# Nanobody variants against a Chromobacteriaceae helix-turn-helix protein

Target, a helix-turn-helix protein from Chromobacteriaceae: MEQQARKAPSPTGQVGEVLNLLRQHAKSGKPLYSLTLTGNYSIPEAASRIHELRGMGFNIISVIHSAVYFRGKERRRVAQYVLGTPEWPRPGYGKVEEAA

Starting nanobody (VHH), numbered sequentially along the chain: QVQLQESGGGLVQAGGSLRLSCAASGSLSNVYMMGWYRQAPGKQRELVAAIINGVLPVYANSVKGRFTISRDNAANTVYLQMNSLKPEDTAVYYCNVGLLTGRLTGKGYWGQGTQVTVSS

Predicted complex (target, then binder):
């Protein structure tokens, strides 16, 4: 029998590392780009890690920038990942929807 | 500790405009997020728009280009200008404020909600 989770998961590995970075960047105010994850933290599948965190109920907002400067070069169509409030669970997570 | 007062909802024809306001008072140090969620009957509460760290606006895809969020920092008030309203925008709109006091996983502060009804 499946039970609704009442406390935030504590993921490990690169998924856990991405969550910790999201928290650190929320506190510091520095943007966390997909390029930051791949280029500065060697996390090559950034979007997949974000997808996994969202699947666990974390409130992660994506902002797509048309252009940013990263390591002195302009990069286009760059995702920024931001934790929203509440961080967990995001509003509506774990709710059983009525059948249509 | 934080009180939120929403205003500006109501009934409007499709294609019309409304402006929502949310005034925050109380212990407002370290504001991280101010914005709006909405909930239609039988649906999950969803993010509409927010200002992150006082500088970064974010929008749900369904409202981009139609809604504009802004903040008056001196008055601790966030506004949502809603243009080109559609019947699908009908919902209760909730102001939400999150602080950087400890964990972000604590409950945020929520307004009582204001009804927006868009008739066709």
């Amino acid at each position: 029998m499946e039970q609704q989770a009442r406390k935030a998961p504590s993921p490990t590995g690169q998924v856990g590392e991405v969550l910790n970075l999201l928290r650190q960047h929320a506190k510091s105010g520095k943007p966390l780009y997909s390029l930051t994850l791949t280029g500065n933290y060697s996390i090559p599948e950034a979007a997949s890690r974000i997808h996994e965190l969202r699947g666990m109920g974390f409130n992660i907002i994506s902002v797509i920038h048309s252009a940013v400067y990263f390591r002195g070069k302009e990069r286009r169509r760059v995702a920024q990942y931001v934790l929203g409030t509440p961080e967990w669970p995001r509003p509506g997570y774990g709710k059983v929807e009525e059948a249509a | 500790q934080v009180q939120l007062q929403e205003s500006g909802g109501g009934l409007v024809q499709a294609g019309g405009s409304l402006r929502l306001s949310c005034a925050a008072s109380g212990s407002l140090s370290n504001v991280y997020m101010m914005g709006w969620y909405r909930q239609a009957p039988g649906k999950q509460r969803e993010l509409v728009a927010a200002i992150i760290n006082g500088v970064l606006p974010v929008y749900a895809n369904s409202v981009k280009g139609r809604f504009t969020i802004s903040r008056d920092n001196a008055a601790n008030t966030v506004y949502l200008q809603m243009n080109s309203l559609k019947p699908e925008d009908t919902a209760v709109y909730y102001c939400n404020v999150g602080l950087l006091t400890g964990r972000l996983t604590g409950k945020g502060y929520w307004g009582q909600g204001t009804q927006v009804t868009v008739s066709s």

All structures are computed models, and each mutation's effect on binding is predicted computationally rather than measured.

## Variant 1: p.Tyr32Phe

The mutation p.Tyr32Phe is strongly disfavored by the calculation. In the starting design, the first incumbent, CDR1 Tyr32 rests against target Ala26, Leu83 and Thr85 and hydrogen-bonds to the Leu83 backbone. With phenylalanine, the nanobody cannot be placed reliably. Only the hydroxyl has been removed, which suggests that its hydrogen bond is an important anchor.

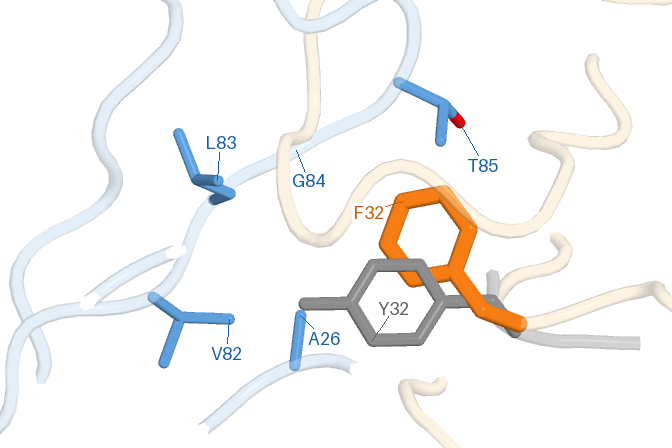
Close-up of p.Tyr32Phe overlaid on the incumbent's pose, with the old side chain in gray, the new one in orange, and target residues, including Ala26, Leu83 and Thr85, in blue. Throughout, dashed lines are the polar contacts of just the one model drawn; only those that persist from model to model count as bonds in the text.

## Variant 2: p.Leu56Phe

In CDR2, p.Leu56Phe is expected to hurt. The leucine lightly brushes target Val63, His65, Gln80 and Val82, whereas phenylalanine grazes only Gln80. A flat, rigid ring may fit these strand residues less well than a branched chain. A new contact between binder Leu100 and target Ala26 does not compensate.

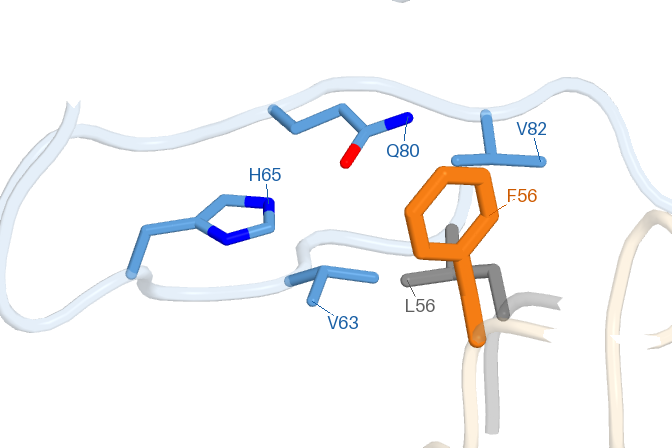
Position 56 in p.Leu56Phe, with target Val63, His65, Gln80 and Val82.

## Variant 3: p.Thr105Pro

The calculation weighs heavily against p.Thr105Pro. CDR3 Thr105 has only a glancing contact with target Glu87, yet the proline variant yields no dependable binding mode. Proline restricts the backbone and lacks an amide hydrogen, so the problem plausibly lies in the shape or bonding of the loop's main chain.

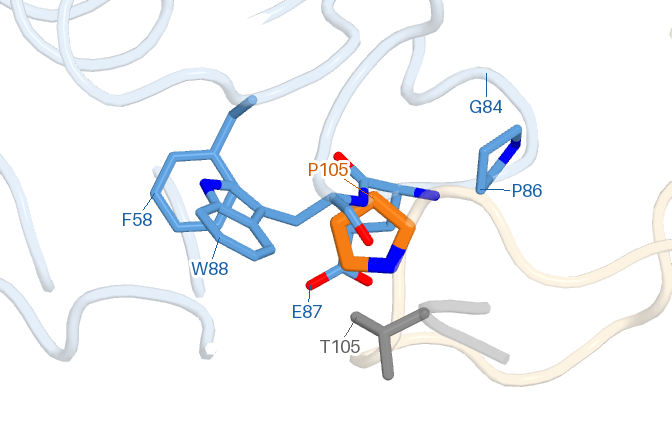
The p.Thr105Pro variant superposed on the incumbent's pose, near target Pro86, Glu87 and Trp88.

## Variant 4: p.Leu104Phe

Introducing p.Leu104Phe is expected to make little difference. CDR3 Leu104 lies against target Leu83, while the phenylalanine finds no consistent partner. That hydrophobic contact therefore seems dispensable here, and the starting design remains the incumbent.

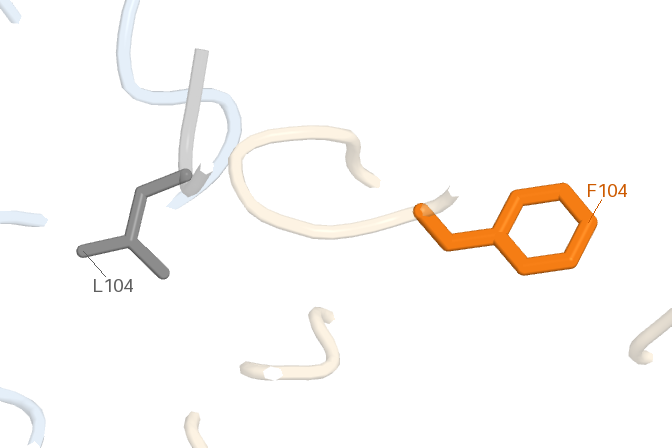
Close-up of p.Leu104Phe, with the old binder overlaid on the new pose and no target residue near enough to draw.

## Variant 5: p.Asn96Pro/p.Leu100Glu

Together, p.Asn96Pro and p.Leu100Glu are expected to hurt severely. In the incumbent's CDR3, Asn96 hydrogen-bonds to target Thr85, and Leu100 skims target Ala26 and Lys27. The variant has no credible docked position. Proline cannot supply the asparagine's side-chain bond, and glutamate puts a charge on a nonpolar position, but their effects cannot be separated.

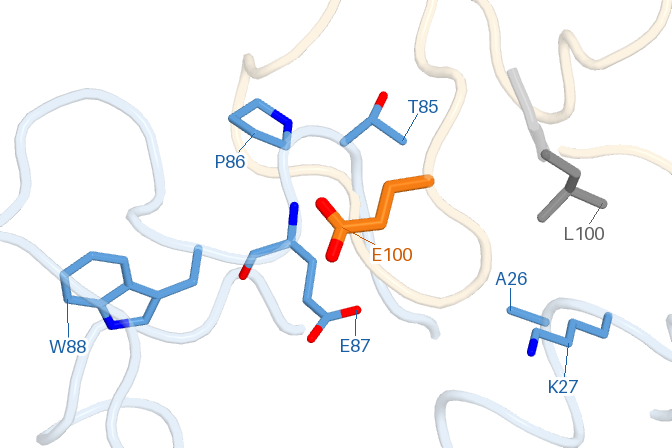
The p.Leu100Glu mutation laid onto the incumbent's pose, with target Ala26, Lys27 and Thr85 through Trp88.

## Variant 6: p.Asn53Leu

The CDR2 mutation p.Asn53Leu is sharply disfavored. Asn53 only just reaches target Ala26 and Gly29, and leucine keeps no regular contact. The pose shifts: binder Met33 leaves target Thr85, and binder Tyr37 loses its hydrogen bonds to target Asn59 and the Thr85 backbone. The asparagine's faint contacts do not explain so large an effect; it may help shape CDR2.

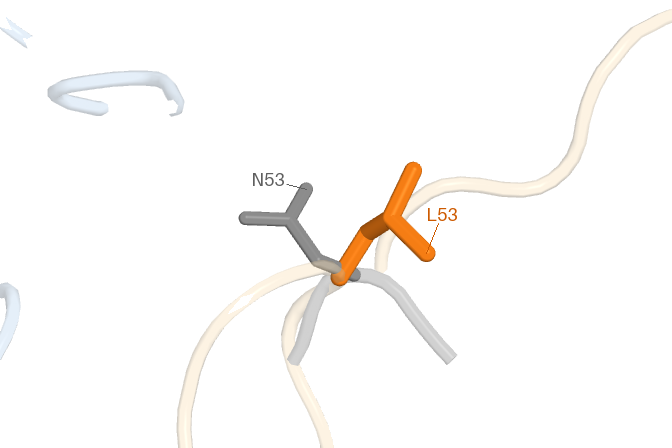
Close-up of p.Asn53Leu, with the old binder superposed on the new pose and no target residue within drawing range.

## Variant 7: p.Gly98Asn/p.Leu104Pro

The calculation strongly disfavors the CDR3 pair p.Gly98Asn/p.Leu104Pro. Gly98 sits at the edge of contact with target Thr85, and Leu104 meets target Leu83. After the change, the complex is poorly defined. A new side chain at 98 could crowd the interface, and proline at 104 could distort the loop; either or both may be responsible.

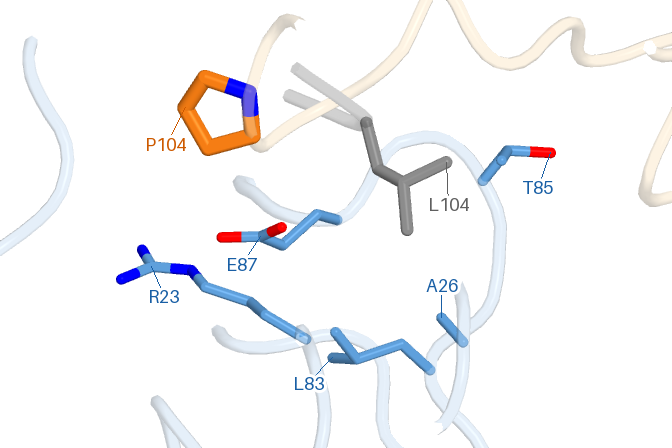
The p.Leu104Pro mutation on the incumbent's pose, among target Arg23, Ala26, Leu83, Thr85 and Glu87.

## Variant 8: p.Tyr32Ser/p.Leu56Tyr

Combining p.Tyr32Ser with p.Leu56Tyr is expected to hurt greatly. No trustworthy pose emerges. Serine keeps a hydroxyl but is probably too short to reach the target Leu83 backbone as Tyr32 does, and it lacks the ring. Tyrosine at 56 brings a ring beside target Val63 and Val82, where phenylalanine is already disfavored. Neither mutation is isolated.

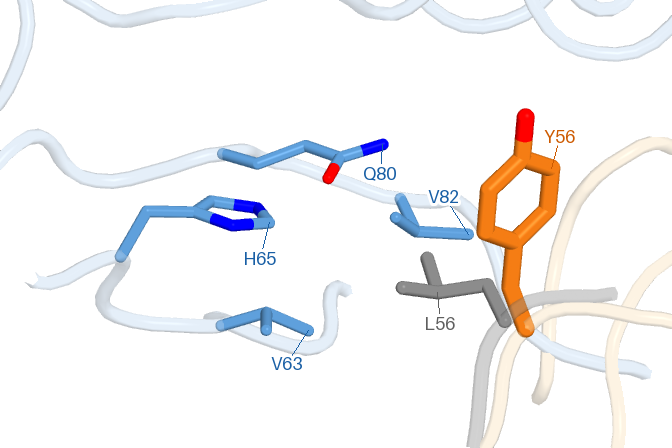
The p.Leu56Tyr mutation overlaid on the incumbent's pose, beside target Val63, His65, Gln80 and Val82.

## Variant 9: p.Met33His

In CDR1, p.Met33His is heavily disfavored by the calculation. Met33 lies along target Gly84 and Thr85, and with histidine the model no longer settles on a binding mode. A flexible, nonpolar side chain can probably mold itself to this loop in a way that a rigid, polar ring cannot.

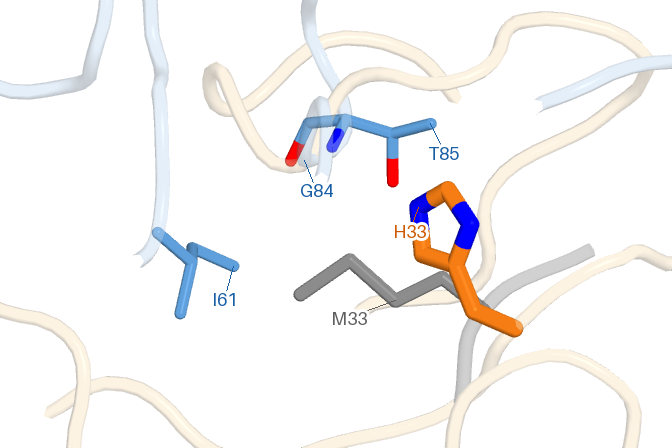
The p.Met33His variant superposed on the incumbent's pose, with target Ile61, Gly84 and Thr85.

## Variant 10: p.Thr105Val

The mutation p.Thr105Val is expected to help. Where threonine merely grazes target Glu87, valine nestles against target Leu83, Thr85 and Glu87, and its backbone hydrogen-bonds to Glu87. Binder Trp110 gains contact with target Pro86, while binder Tyr32 loses Thr85. Exchanging a hydroxyl for a methyl group keeps the shape and likely lets CDR3 settle closer to Leu83. This variant becomes the incumbent.

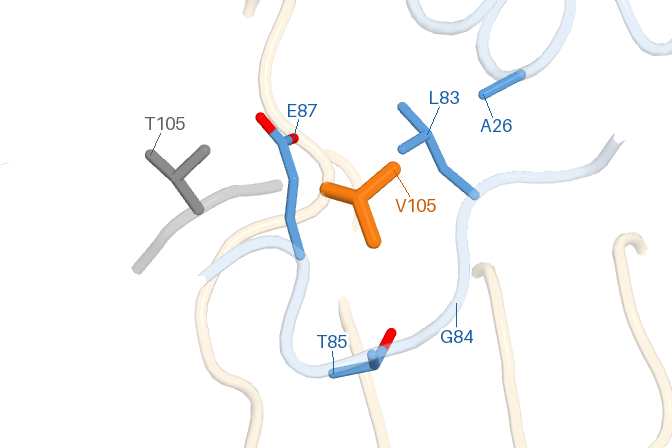
Close-up of p.Thr105Val, with the old binder laid onto the new pose, showing target Leu83, Thr85 and Glu87.

## Variant 11: p.Leu104Phe

On the Val105 background, p.Leu104Phe is favored by the calculation. Binder Leu104 now leans on target Arg23, and phenylalanine keeps that partner, although binder Ile52 loses touch with target Val82. An aromatic face can pair well with arginine's flat, charged group. The same mutation is neutral in variant 4, so Val105 may position the loop to use the ring. Phe104 is carried forward.

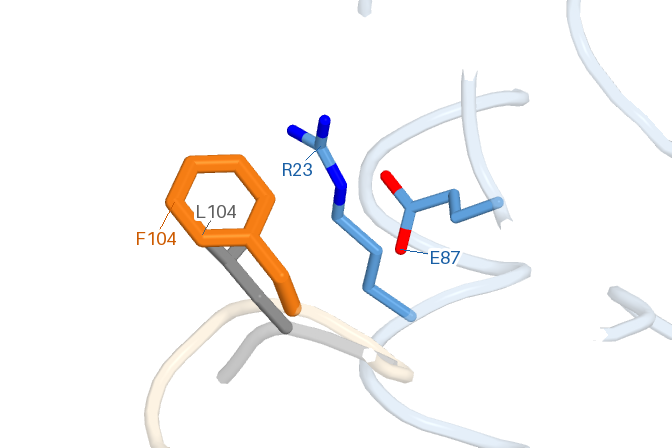
Position 104 in p.Leu104Phe, with target Arg23 and Glu87.

## Variant 12: p.Pro57Ile/p.Val58Trp

The CDR2 pair p.Pro57Ile/p.Val58Trp is expected to help. Pro57 has no lasting contact, and isoleucine just brushes target Val63. Tryptophan retains valine's contacts with target Ile61 and Val63 and adds a hydrogen bond to the target Ser62 backbone. Elsewhere, binder Asn96 gains packing against target Thr85 as binder Met33 loses it.

An indole suits a strand offering both hydrophobic side chains and an accessible backbone, but removing proline could also relax CDR2, so the gain belongs to the pair. Both mutations join Phe104 and Val105 in the incumbent.

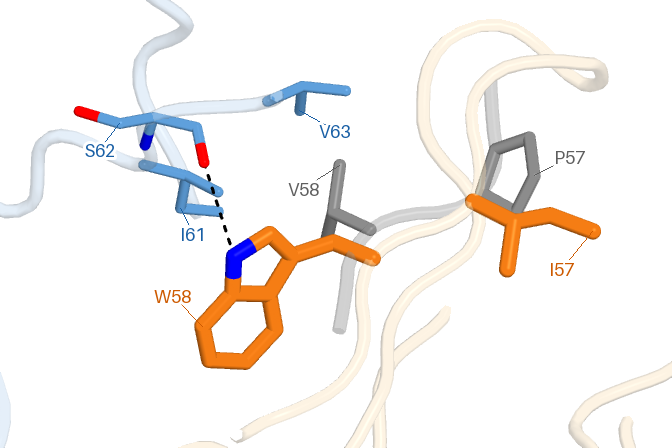
The p.Pro57Ile/p.Val58Trp pair beside target Ile61, Ser62 and Val63.

## Variant 13: p.Lys107Glu

Reversing a CDR3 charge with p.Lys107Glu is expected to hurt badly. Lys107 rests on target Pro86, and the glutamate variant cannot be docked with any certainty. Repulsion from nearby target Glu87 is a plausible cause, although the lysine makes no modelled salt bridge to it.

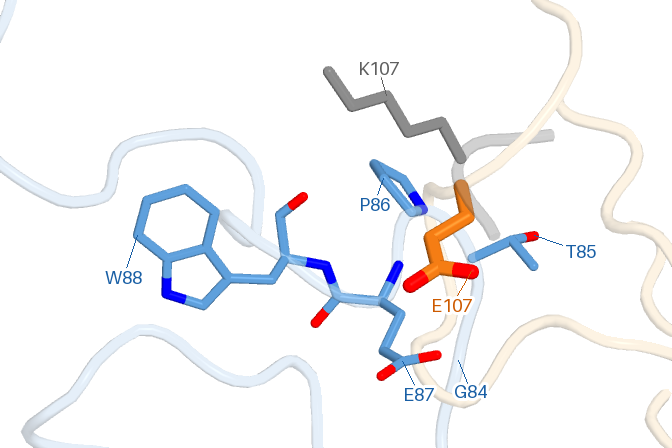
The p.Lys107Glu variant laid onto the incumbent's pose, alongside target Gly84 through Trp88.

## Variant 14: p.Tyr32Ile/p.Gly106Thr

The double mutation p.Tyr32Ile/p.Gly106Thr is strongly disfavored. The nanobody adopts a different pose. Ile32 meets target Ile61, abandoning the tyrosine's contacts with target Ala26 and Leu83 and its hydrogen bond. CDR3 Gly106 uses its backbone to hydrogen-bond with target Glu87, whereas Thr106 has no stable partner. Both sites lose their polar anchoring, so neither alone can be blamed.

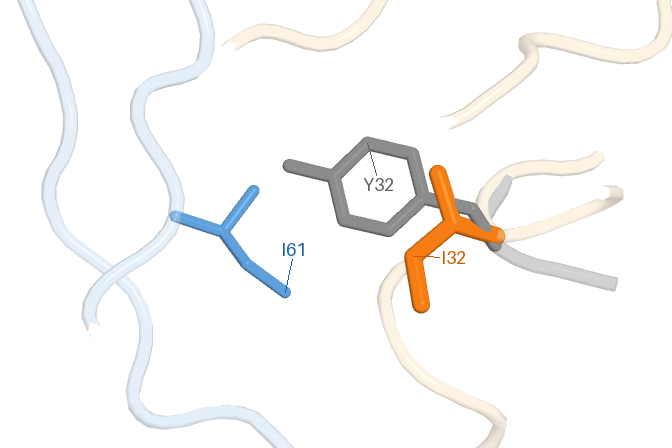
The p.Tyr32Ile mutation next to target Ile61, with the old binder overlaid on the new pose.

## Variant 15: p.Phe104Tyr

The calculation is essentially indifferent to p.Phe104Tyr. Either ring lies against target Arg23, and the added hydroxyl finds no new bond. The aromatic face appears to be the useful feature, and the incumbent keeps Phe104.

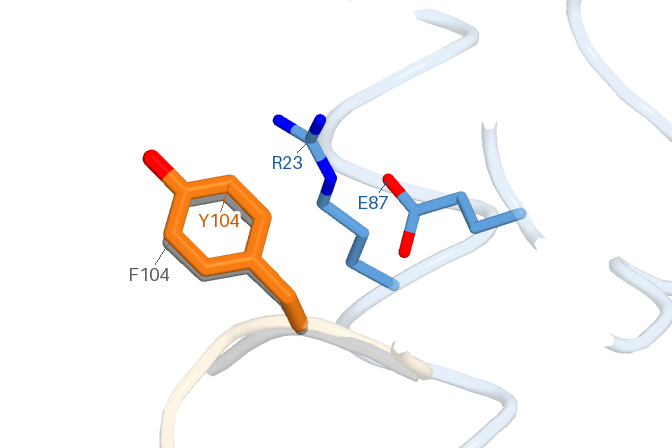
Close-up of p.Phe104Tyr with target Arg23 and Glu87.

## Variant 16: p.Val105Leu

No appreciable change is expected from p.Val105Leu. Leucine preserves valine's contacts with target Leu83 and Glu87 and the backbone hydrogen bond to Glu87, and it also touches target Thr85. The site seems to accept either aliphatic side chain without rewarding extra bulk. Val105 stays.

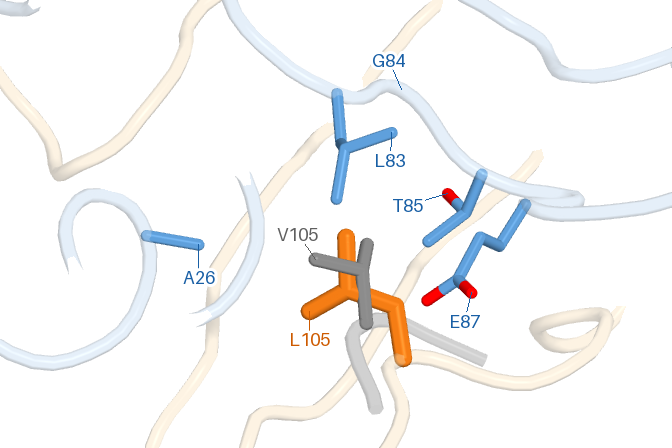
Position 105 in p.Val105Leu, with target Leu83, Thr85 and Glu87.

## Variant 17: p.Gly106Ala

Adding a methyl group through p.Gly106Ala is expected to hurt. Alanine contacts target Thr85 but forfeits the glycine's backbone hydrogen bonding to target Glu87, and binder Asn96 no longer packs against Thr85. Glycine probably permits a close approach or backbone conformation that a side chain obstructs, which also fits the loss of contact with threonine in variant 14.

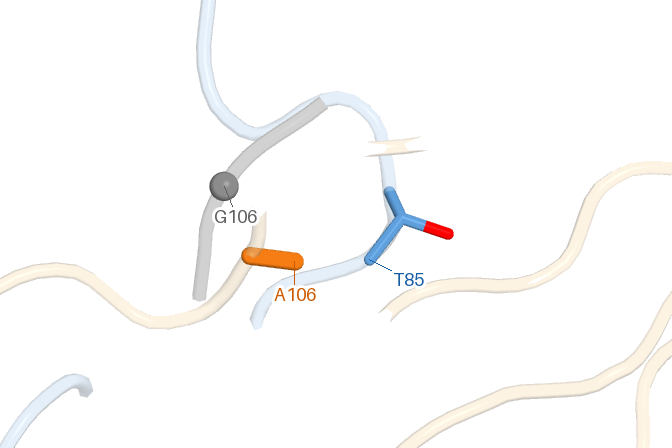
Close-up of p.Gly106Ala beside target Thr85.

## Variant 18: p.Asn53Leu

Applied to the current incumbent, p.Asn53Leu is strongly disfavored by the calculation. Asparagine skirts target Ala26 and Gly29, while leucine reaches target Ile61, Val63 and Val82 in a different pose. These hydrophobic contacts come at the expense of the incumbent's arrangement. Together with variant 6, this suggests that Asn53 helps maintain the binding mode despite contributing little contact itself.

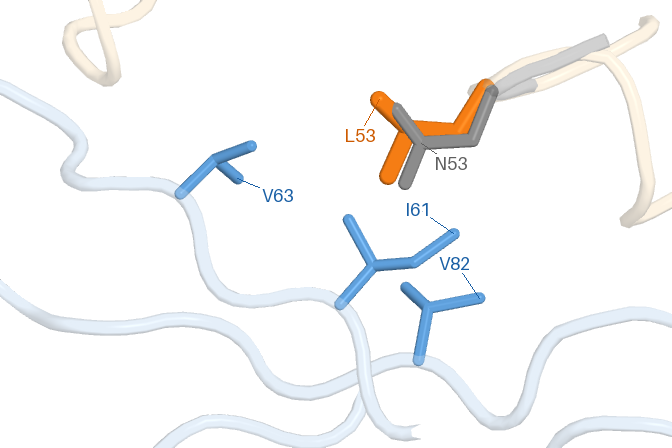
The p.Asn53Leu mutation with target Ile61, Val63 and Val82, the old binder being superposed on the new pose.

## Variant 19: p.Asn96Arg

The mutation p.Asn96Arg is expected to hurt severely. Binder Asn96 both hydrogen-bonds to and sits against target Thr85, and arginine leaves the nanobody without a convincing placement. A long, charged side chain probably cannot reproduce this short-range interaction. The proline in variant 5 also removes it, though alongside another mutation.

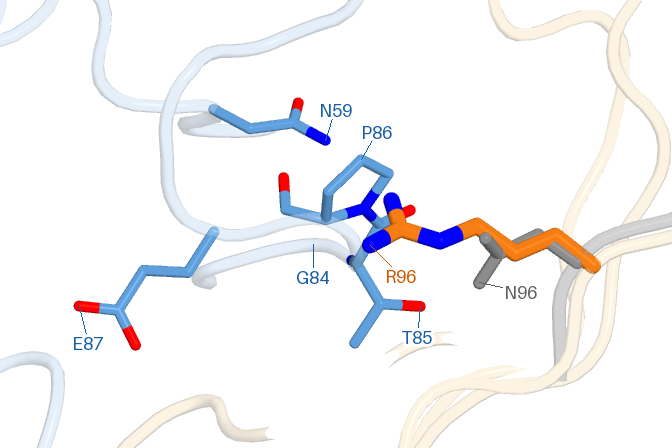
The p.Asn96Arg variant overlaid on the incumbent's pose, with target Asn59 and Gly84 through Glu87.

## The best design: p.Pro57Ile/p.Val58Trp/p.Leu104Phe/p.Thr105Val

Variant 12 is the best design overall. The calculation favors it strongly over the starting nanobody and gives it a well-defined interface.

Final sequence: QVQLQESGGGLVQAGGSLRLSCAASGSLSNVYMMGWYRQAPGKQRELVAAIINGVLIWYANSVKGRFTISRDNAANTVYLQMNSLKPEDTAVYYCNVGLLTGRFVGKGYWGQGTQVTVSS

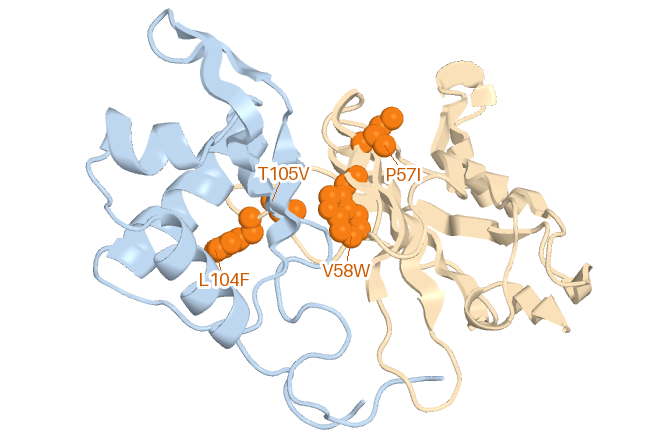
The whole final complex, with the target in pale blue, the binder in pale orange, and side chains that differ from the start as orange spheres.

## What the predictions favor for this target

The predictions favor a binder that holds target Leu83 through Glu87 with precisely placed hydrogen bonds. Binder Tyr32 offers its hydroxyl to the Leu83 backbone, compact Asn96 bonds to Thr85, and Gly106 brings its main chain up to Glu87. Around these, the calculation prefers flexible Met33 beside target Gly84, valine or leucine at 105 against target Leu83, and lysine over glutamate at 107 beside target Pro86.

On the target's helix, Arg23 is best matched by phenylalanine or tyrosine at binder position 104, a benefit seen only with Val105 present. On the strand, target Ile61 through Val63 suit Trp58, which combines hydrophobic cover with a hydrogen bond and is tested only alongside Ile57. Leucine is preferred to phenylalanine at 56.

The nanobody framework also carries part of the modelled interface, although no variant tests it. Its Tyr37 bonds to target Asn59 and Thr85, Gln44 bonds to target Gly92, Leu47 covers target Ile61, and Arg45 and Trp110 meet target Pro91.

The predictions argue against removing the binder's Tyr32 hydroxyl, adding a side chain at 106, or placing histidine at 33, leucine at 53, arginine at 96 or glutamate at 107. Every variant that introduces proline into CDR3 is also strongly disfavored, though only position 105 is tested alone.